# Mutating a minibinder against a Pseudomonas DUF1654 protein

The surface covered by this binder spanned two helices and the neighbouring loops of a DUF1654 domain-containing protein from Pseudomonas. It combined nonpolar side chains, glycines and several charged residues.

Target sequence: MRTSPSFSTTPPHTYERIGHRLRDLVSAPKAQRLQCVTVRRLKEEDPADWRRVINEIAGTAGVKVEDLGNEAYRIAWSDYCDY

Starting minibinder, 94 residues: AMRKLNRIERALERVERRVDRLLAESRAGGDRREIRRKTRKARKRYDKLSQRWVEVKAEAERNGEATREVRNKLNKLIVMMIFIRYFLRVLENQ

Modelled complex:
């Protein structure tokens, strides 16, 4: 039996890096004005880690995540508090 | 409602700073037992604040107090909660 050790040597690094990139995108002035942002996986980002990041964000109180296809998502935080 | 939300915001800022320090300590090879203990404490504080946010939102809606300013603050706090929660998970998986 063989397991690939390469993915286990970098999971925290890759996962954490995606989170920092998404924090920058969410914090951008345009995203803050709109209270949403569209994000897409970069080629160098591991698809499993990407999915895990999106799932964590979607689990947050007040957040809605819409799958747009082509590994793109809309992350929105305005509709939860819309009056 | 705004006074309660400002208190939540200040508390979340403190948790955020603690999480950032723990991430730095983890990358620097710090004491794993201490990092794990402090992560558990930060998670408990975050969970209480997240629940408090839900309660304050519901109270504001029931009382007709979800003004534009209150909604804007509620939404701003969501952004903080997203990344505090995310990085707590990073620490917990180490």
């Amino acid at each position: 039996m063989r397991t690939s050790p390469s993915f286990s040597t970098t999971p925290p690094h890759t996962y954490e890096r995606i989170g920092h990139r998404l924090r920058d995108l969410v914090s951008a002035p345009k995203a803050q004005r709109l209270q949403c942002v569209t994000v897409r996986r970069l080629k160098e980002e591991d698809p499993a880690d990407w999915r895990r990041v999106i799932n964590e964000i979607a689990g947050t109180a007040g957040v809605k995540v819409e799958d747009l296809g082509n590994e793109a998502y809309r992350i929105a935080w305005s509709d939860y508090c819309d009056y | 409602a705004m006074r309660k939300l400002n208190r939540i915001e200040r508390a979340l800022e403190r948790v955020e700073r603690r999480v950032d320090r723990l991430l730095a300590e983890s990358r620097a090879g710090g004491d794993r037992r201490e990092i794990r203990r402090k992560t558990r404490k930060a998670r408990k504080r975050y969970d209480k604040l997240s629940q408090r946010w839900v309660e304050v939102k519901a109270e504001a809606e029931r009382n007709g107090e979800a003004t534009r300013e209150v909604r804007n603050k509620l939404n701003k706090l969501i952004v903080m909660m997203i990344f505090i929660r995310y990085f707590l998970r990073v620490l917990e998986n180490q």

The binder's third helix made most of the contacts. It lay against target Y15, G19, H20, L22, R23 and V26 on one helix and V53, E56 and I57 on the other, and reached target loop residues Q35, T60 to V63, and W77.

Every structure and binding change described here was computed, not measured. Each round tested a mutation on the incumbent, the best design up to that point.

## Round 1: R71->K

Binder R71, on the third helix, had no consistent partner on the target. Lysine was predicted to leave binding about the same and was not kept. It found no partner either, so exchanging one positive side chain for another probably mattered little here.

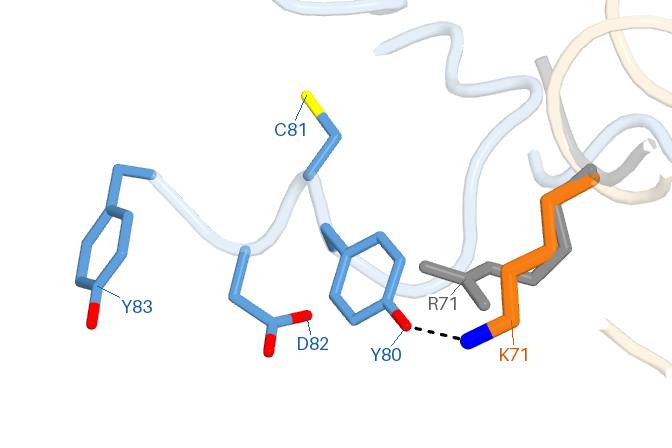
R71->K near target Y80, C81, D82 and Y83, with the old side chain gray, the new one orange and target residues blue. These views use one predicted model apiece and draw its polar contacts as dashes; some don't hold up in repeat predictions, and the text doesn't count them.

## Round 2: N75->I

One turn along, binder N75 hydrogen-bonded to target Q35 and rested against both Q35 and W77. The mutation was predicted to diminish binding and was dropped. Isoleucine still met Q35, but its side chain cannot form hydrogen bonds, and the W77 contact disappeared too. Either loss may have contributed.

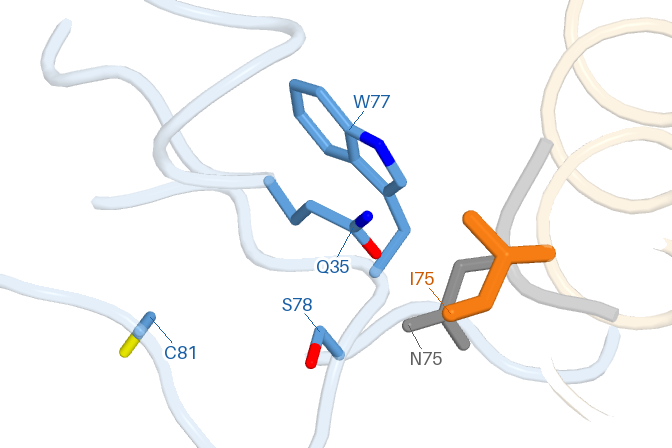
N75->I with target Q35, W77, S78 and C81.

## Round 3: M81->A

Binder M81, also on the third helix, only grazed target T60 and A61. Predicted binding held about level with alanine, and the incumbent stayed. A81 still brushed T60, and a few contacts changed elsewhere. The long methionine side chain apparently added little.

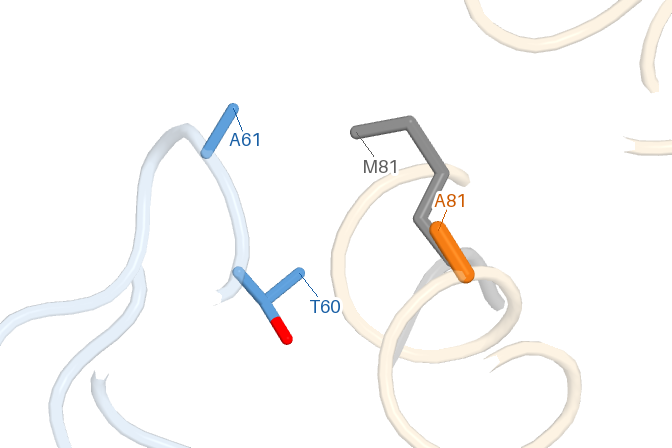
M81->A beside target T60 and A61.

## Round 4: R85->Y

From the third helix, binder R85 formed a salt bridge with target E56, hydrogen-bonded to its backbone and lay against G59 and T60. Tyrosine was predicted to diminish binding, so arginine remained. Y85 made no lasting target contact, and binder W53, N75 and I78 each lost a contact with the target's loops. The rigid ring may have fitted poorly where a flexible chain had lain.

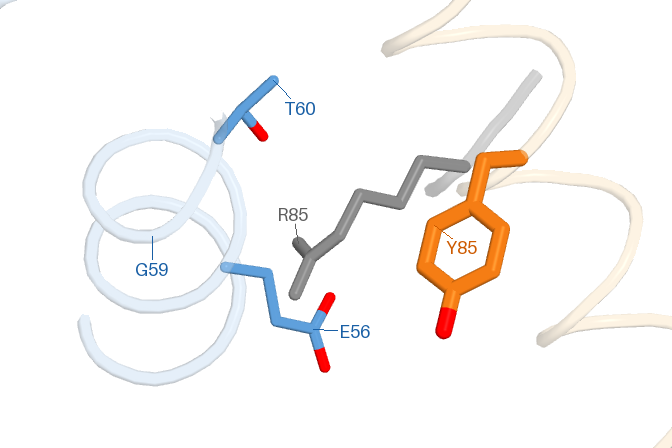
R85->Y with target E56, G59 and T60.

## Round 5: R85->M

The same arginine, with its links to target E56, G59 and T60, was next replaced by methionine. The prediction was for essentially unchanged binding, and the mutation was not adopted.

Like tyrosine, methionine failed to engage the target, so the missing salt bridge alone could not explain round 4. Flexibility may have mattered more than charge, although the contacts did not settle this.

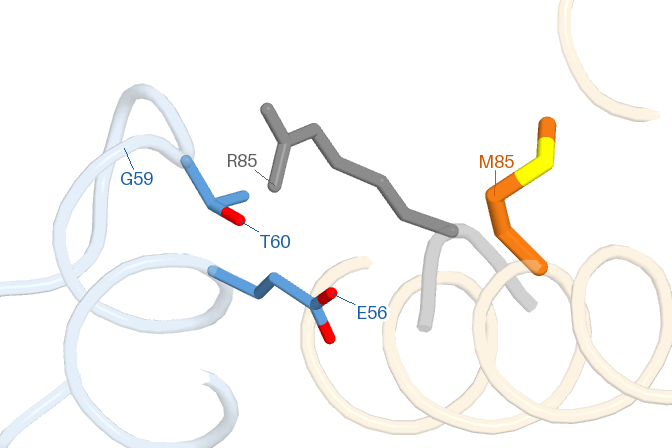
R85->M with target E56, G59 and T60.

## Round 6: Y86->K

Binder Y86, on the third helix, sat between the target helices against Y15, G19, V53 and E56, and hydrogen-bonded to the backbone of Y15 and G19. Lysine diminished predicted binding and was discarded.

K86 still reached Y15, G19 and V53, but lost the E56 contact and the hydrogen bond to G19, and the binder shifted. A thin, charged chain was probably a poor substitute for a broad ring.

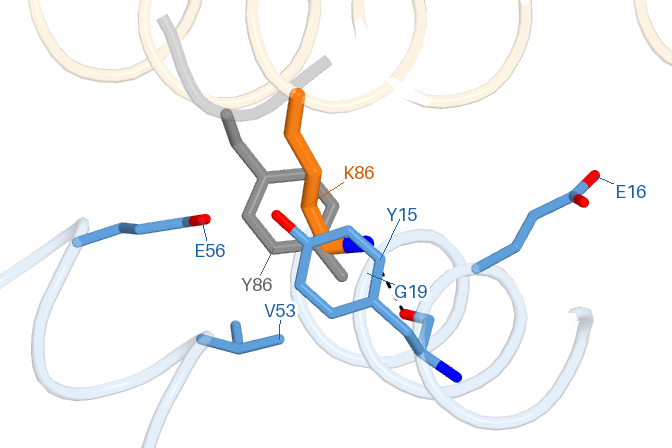
Y86->K among target Y15, E16, G19, V53 and E56.

## Round 7: I78->L

Binder I78, on the third helix, leaned on target loop residues G62 and W77. Leucine was predicted to boost binding greatly, and this design became the incumbent.

L78 kept only the G62 contact. Elsewhere, binder N75 gained a hydrogen bond to the backbone of target W77, and binder E16 and D20 formed salt bridges with target R23, while some other contacts lapsed. Moving the side chain's branch point may have let the helix settle differently. However, those salt bridges had also appeared in rejected variants, and the contacts did not explain so large a gain.

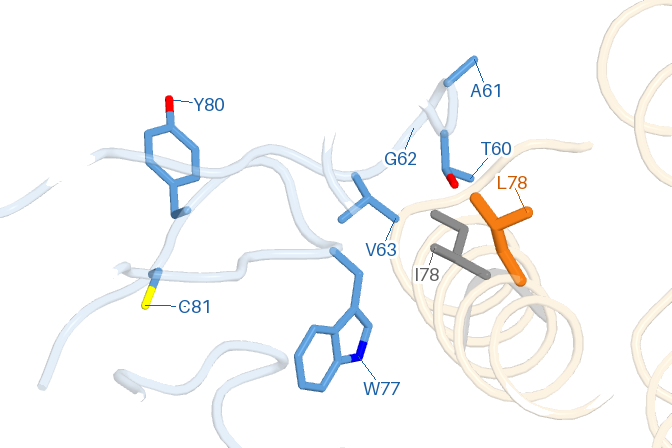
I78->L near target T60, A61, G62, V63 and W77.

## Round 8: F83->W

In the new incumbent, F83 on the binder's third helix nestled against target G19, L22, R23 and V26. Modelled binding diminished with tryptophan, which was not kept. The larger ring reached target I57 but left V26, as did binder V79. Its bulk may have pried the neighbouring nonpolar surfaces apart.

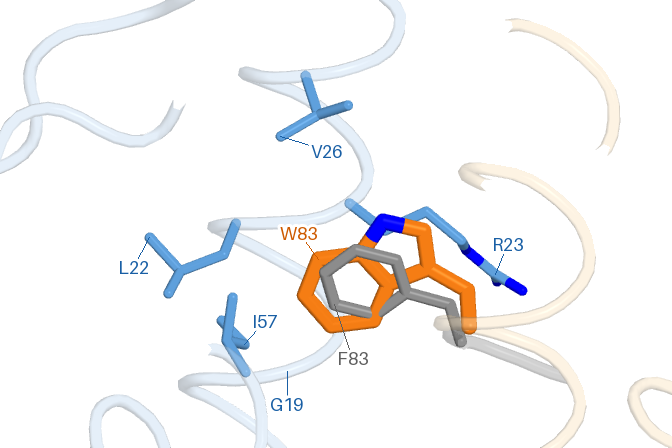
F83->W among target G19, L22, R23, V26 and I57.

## Round 9: F87->M

A turn further on, binder F87 covered target G19, H20 and R23. Methionine was predicted to diminish binding sharply, and the incumbent stood. The binder could no longer be placed reliably, so no new contacts could be read. A flat ring can lie over glycine and against histidine and arginine, an arrangement that a flexible chain probably could not reproduce.

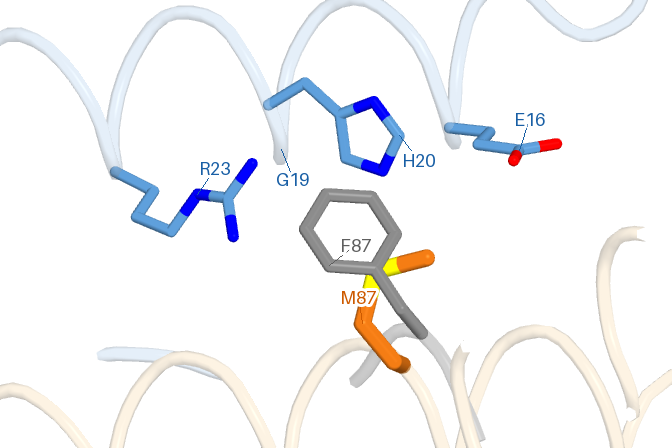
F87->M with target E16, G19, H20 and R23.

## Round 10: F83->Y

This mutation added a hydroxyl to the binder ring that touched target G19, L22, R23 and V26. Predicted binding fell steeply, and phenylalanine stayed. The modelled complex was too uncertain to interpret. One possibility is that the hydroxyl was crowded among nonpolar groups without a hydrogen-bond partner, consistent with a site that also lacked room for tryptophan.

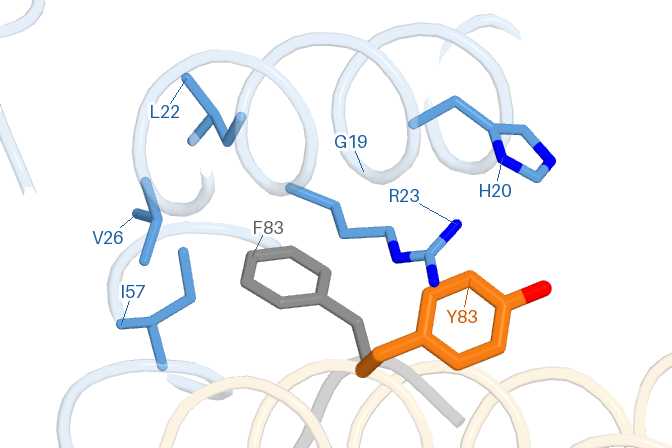
F83->Y among target G19, H20, L22, R23, V26 and I57.

## Round 11: Y86->F

Binder Y86 now touched target Y15, G19 and V53 and retained its hydrogen bonds to the backbone of Y15 and G19. Removing its hydroxyl was predicted to boost binding, making I78->L + Y86->F the incumbent.

F86 gave up the hydrogen bonds, kept the packing and added target E56, while binder V90 reached target E16. Together with the lysine result, this suggested that the ring was what counted. A buried hydroxyl must shed water, a cost that its hydrogen bonds do not always repay.

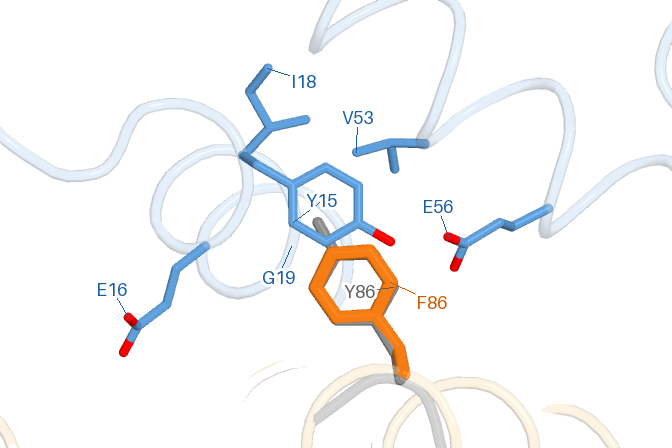
Y86->F among target Y15, E16, I18, G19, V53 and E56.

## Round 12: F83->W

Tryptophan was tried again, now alongside binder F86, with F83 resting on target L22, R23 and V26. It was once more predicted to diminish binding and was set aside. W83 reached target G19 and I57, but both it and binder V79 lost V26, and binder N72 lost a hydrogen bond to target Q35. The repeated loss at V26 supported the idea that the ring was too large.

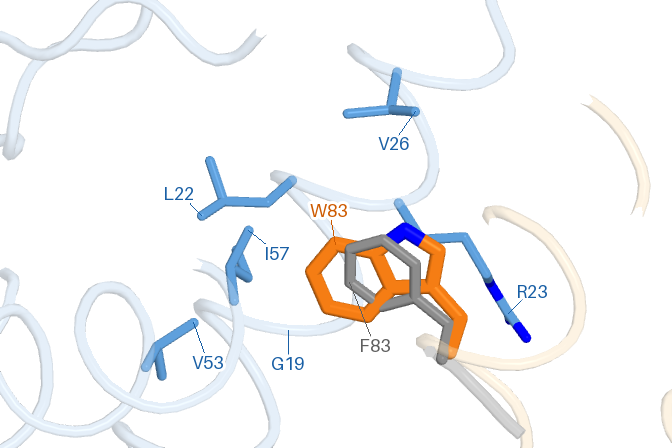
F83->W with target G19, L22, R23, V26, V53 and I57.

## Round 13: D20->Q

Binder D20, on the first helix, formed a salt bridge with target R23. Glutamine diminished computed binding and was not carried forward. The neutral Q20 merely skimmed target H20, suggesting that the charge pair had been useful in this binding arrangement.

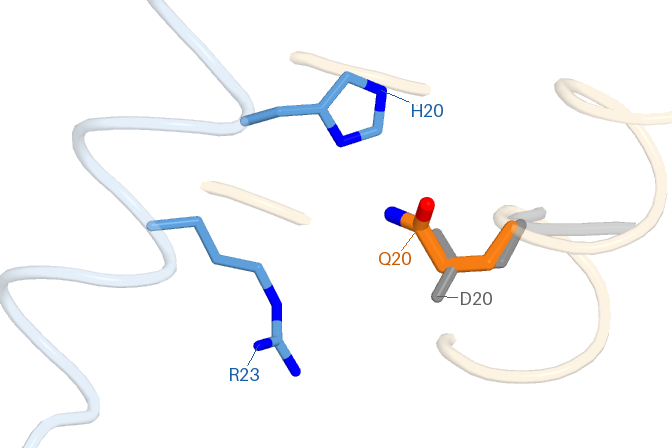
D20->Q near target H20 and R23.

## Round 14: E16->S

Binder E16, a turn earlier on the first helix, also paired with target R23. With serine, binding was predicted to stay much the same, leaving the incumbent in place. S16 hardly reached R23. The salt bridge seemed dispensable, perhaps because binder D20 still supplied a negative partner.

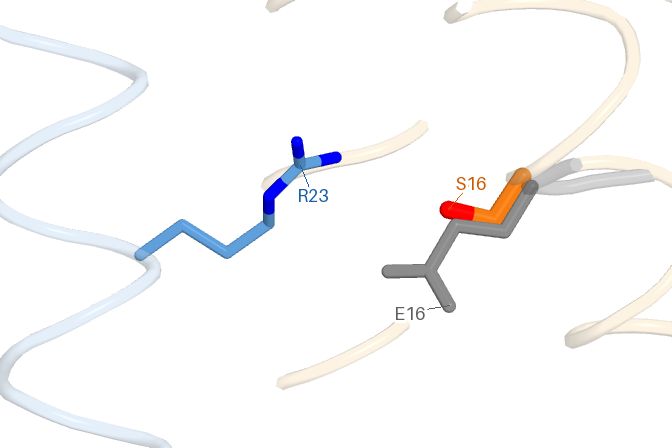
Binder E16->S beside target R23.

## Round 15: L78->A

Binder L78 lay against target T60 and G62 in the incumbent. Trimming it to alanine was predicted to diminish binding, so leucine was retained. A78 made only glancing contact with target T60 and A61. A methyl group was probably too small to fill the space beside this loop, despite contacts gained elsewhere.

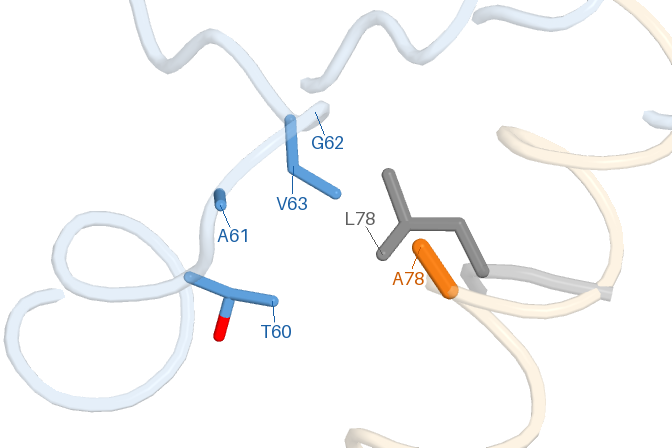
L78->A beside target T60, A61, G62 and V63.

## Round 16: L78->V

Valine next replaced the leucine that touched target T60 and G62. It was predicted to boost binding, and the design with V78 and F86 became the incumbent.

V78 met target G62 and W77, and the binder shifted. Binder W53 returned to target A61 and G62, and binder K57 formed a salt bridge with target D79, while the first helix lost its salt bridges to target R23. Valine may have offered enough bulk to pack, unlike alanine, while fitting the loops more easily than leucine or isoleucine.

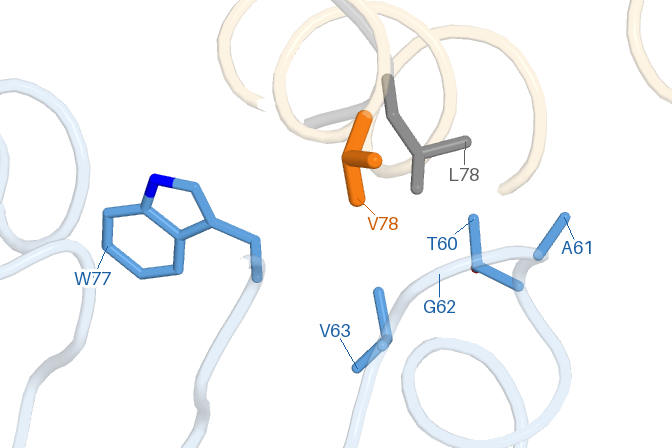
L78->V with target T60, A61, G62, V63 and W77.

## Round 17: S50->F

Binder S50, on the second helix, lightly touched target A61. Phenylalanine was predicted to diminish binding severely and was rejected. F50 found no stable target contact, and the binder moved, separating its W53 from target A61 and G62 and its K57 from target D79. The large ring probably prevented the second helix from approaching the loops.

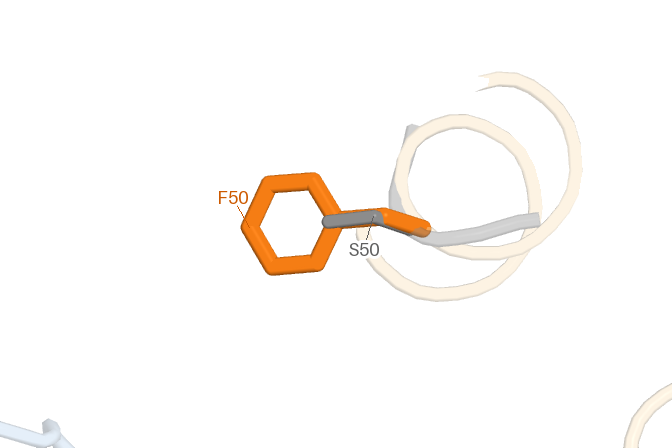
S50->F, with the old binder laid onto the new pose and no target residue close enough to draw.

## What this target wants from a binder

The best design was the incumbent from round 16, which carried I78->V + Y86->F relative to the start. It was predicted to bind far better than the starting design, with a confidently modelled interface.

Final sequence: AMRKLNRIERALERVERRVDRLLAESRAGGDRREIRRKTRKARKRYDKLSQRWVEVKAEAERNGEATREVRNKLNKLVVMMIFIRFFLRVLENQ

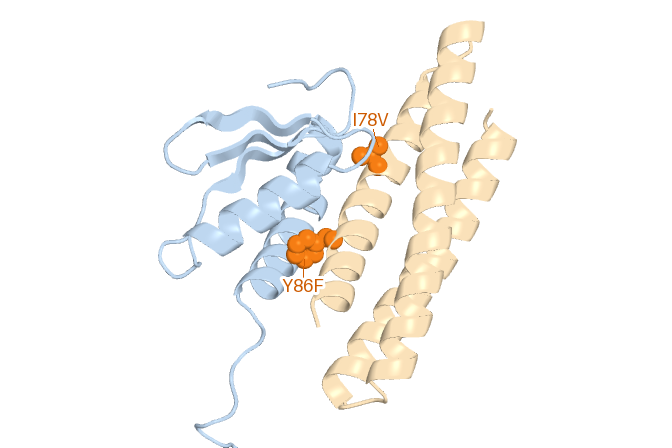
The whole final complex, with the target pale blue, the binder pale orange and the side chains of I78->V + Y86->F as orange spheres.

The predictions favored a nonpolar face on the binder's third helix, built around phenylalanines. Binder F83 covered target L22, R23 and V26, F86 lay between the target helices, and F87 met target H20 and R23. Binder V79, I82 and V90 extended this face, although they were never varied.

At the target's loops, the preferred residue at binder position 78 was compact, branched valine, and asparagine outperformed isoleucine at 75. A small residue at binder position 50 appeared to let W53 and K57 reach the target. Charge pairs mattered unevenly: binder R85 tolerated methionine and binder E16 tolerated serine, while the salt bridge from D20 seemed useful in one arrangement but was absent from the final one.

The predictions argued most strongly against tyrosine at binder position 83, methionine at 87 and phenylalanine at 50. They also disfavored tryptophan at 83, tyrosine at 85, lysine at 86 and alanine at 78. Overall, they favored closely fitted nonpolar side chains over added bulk.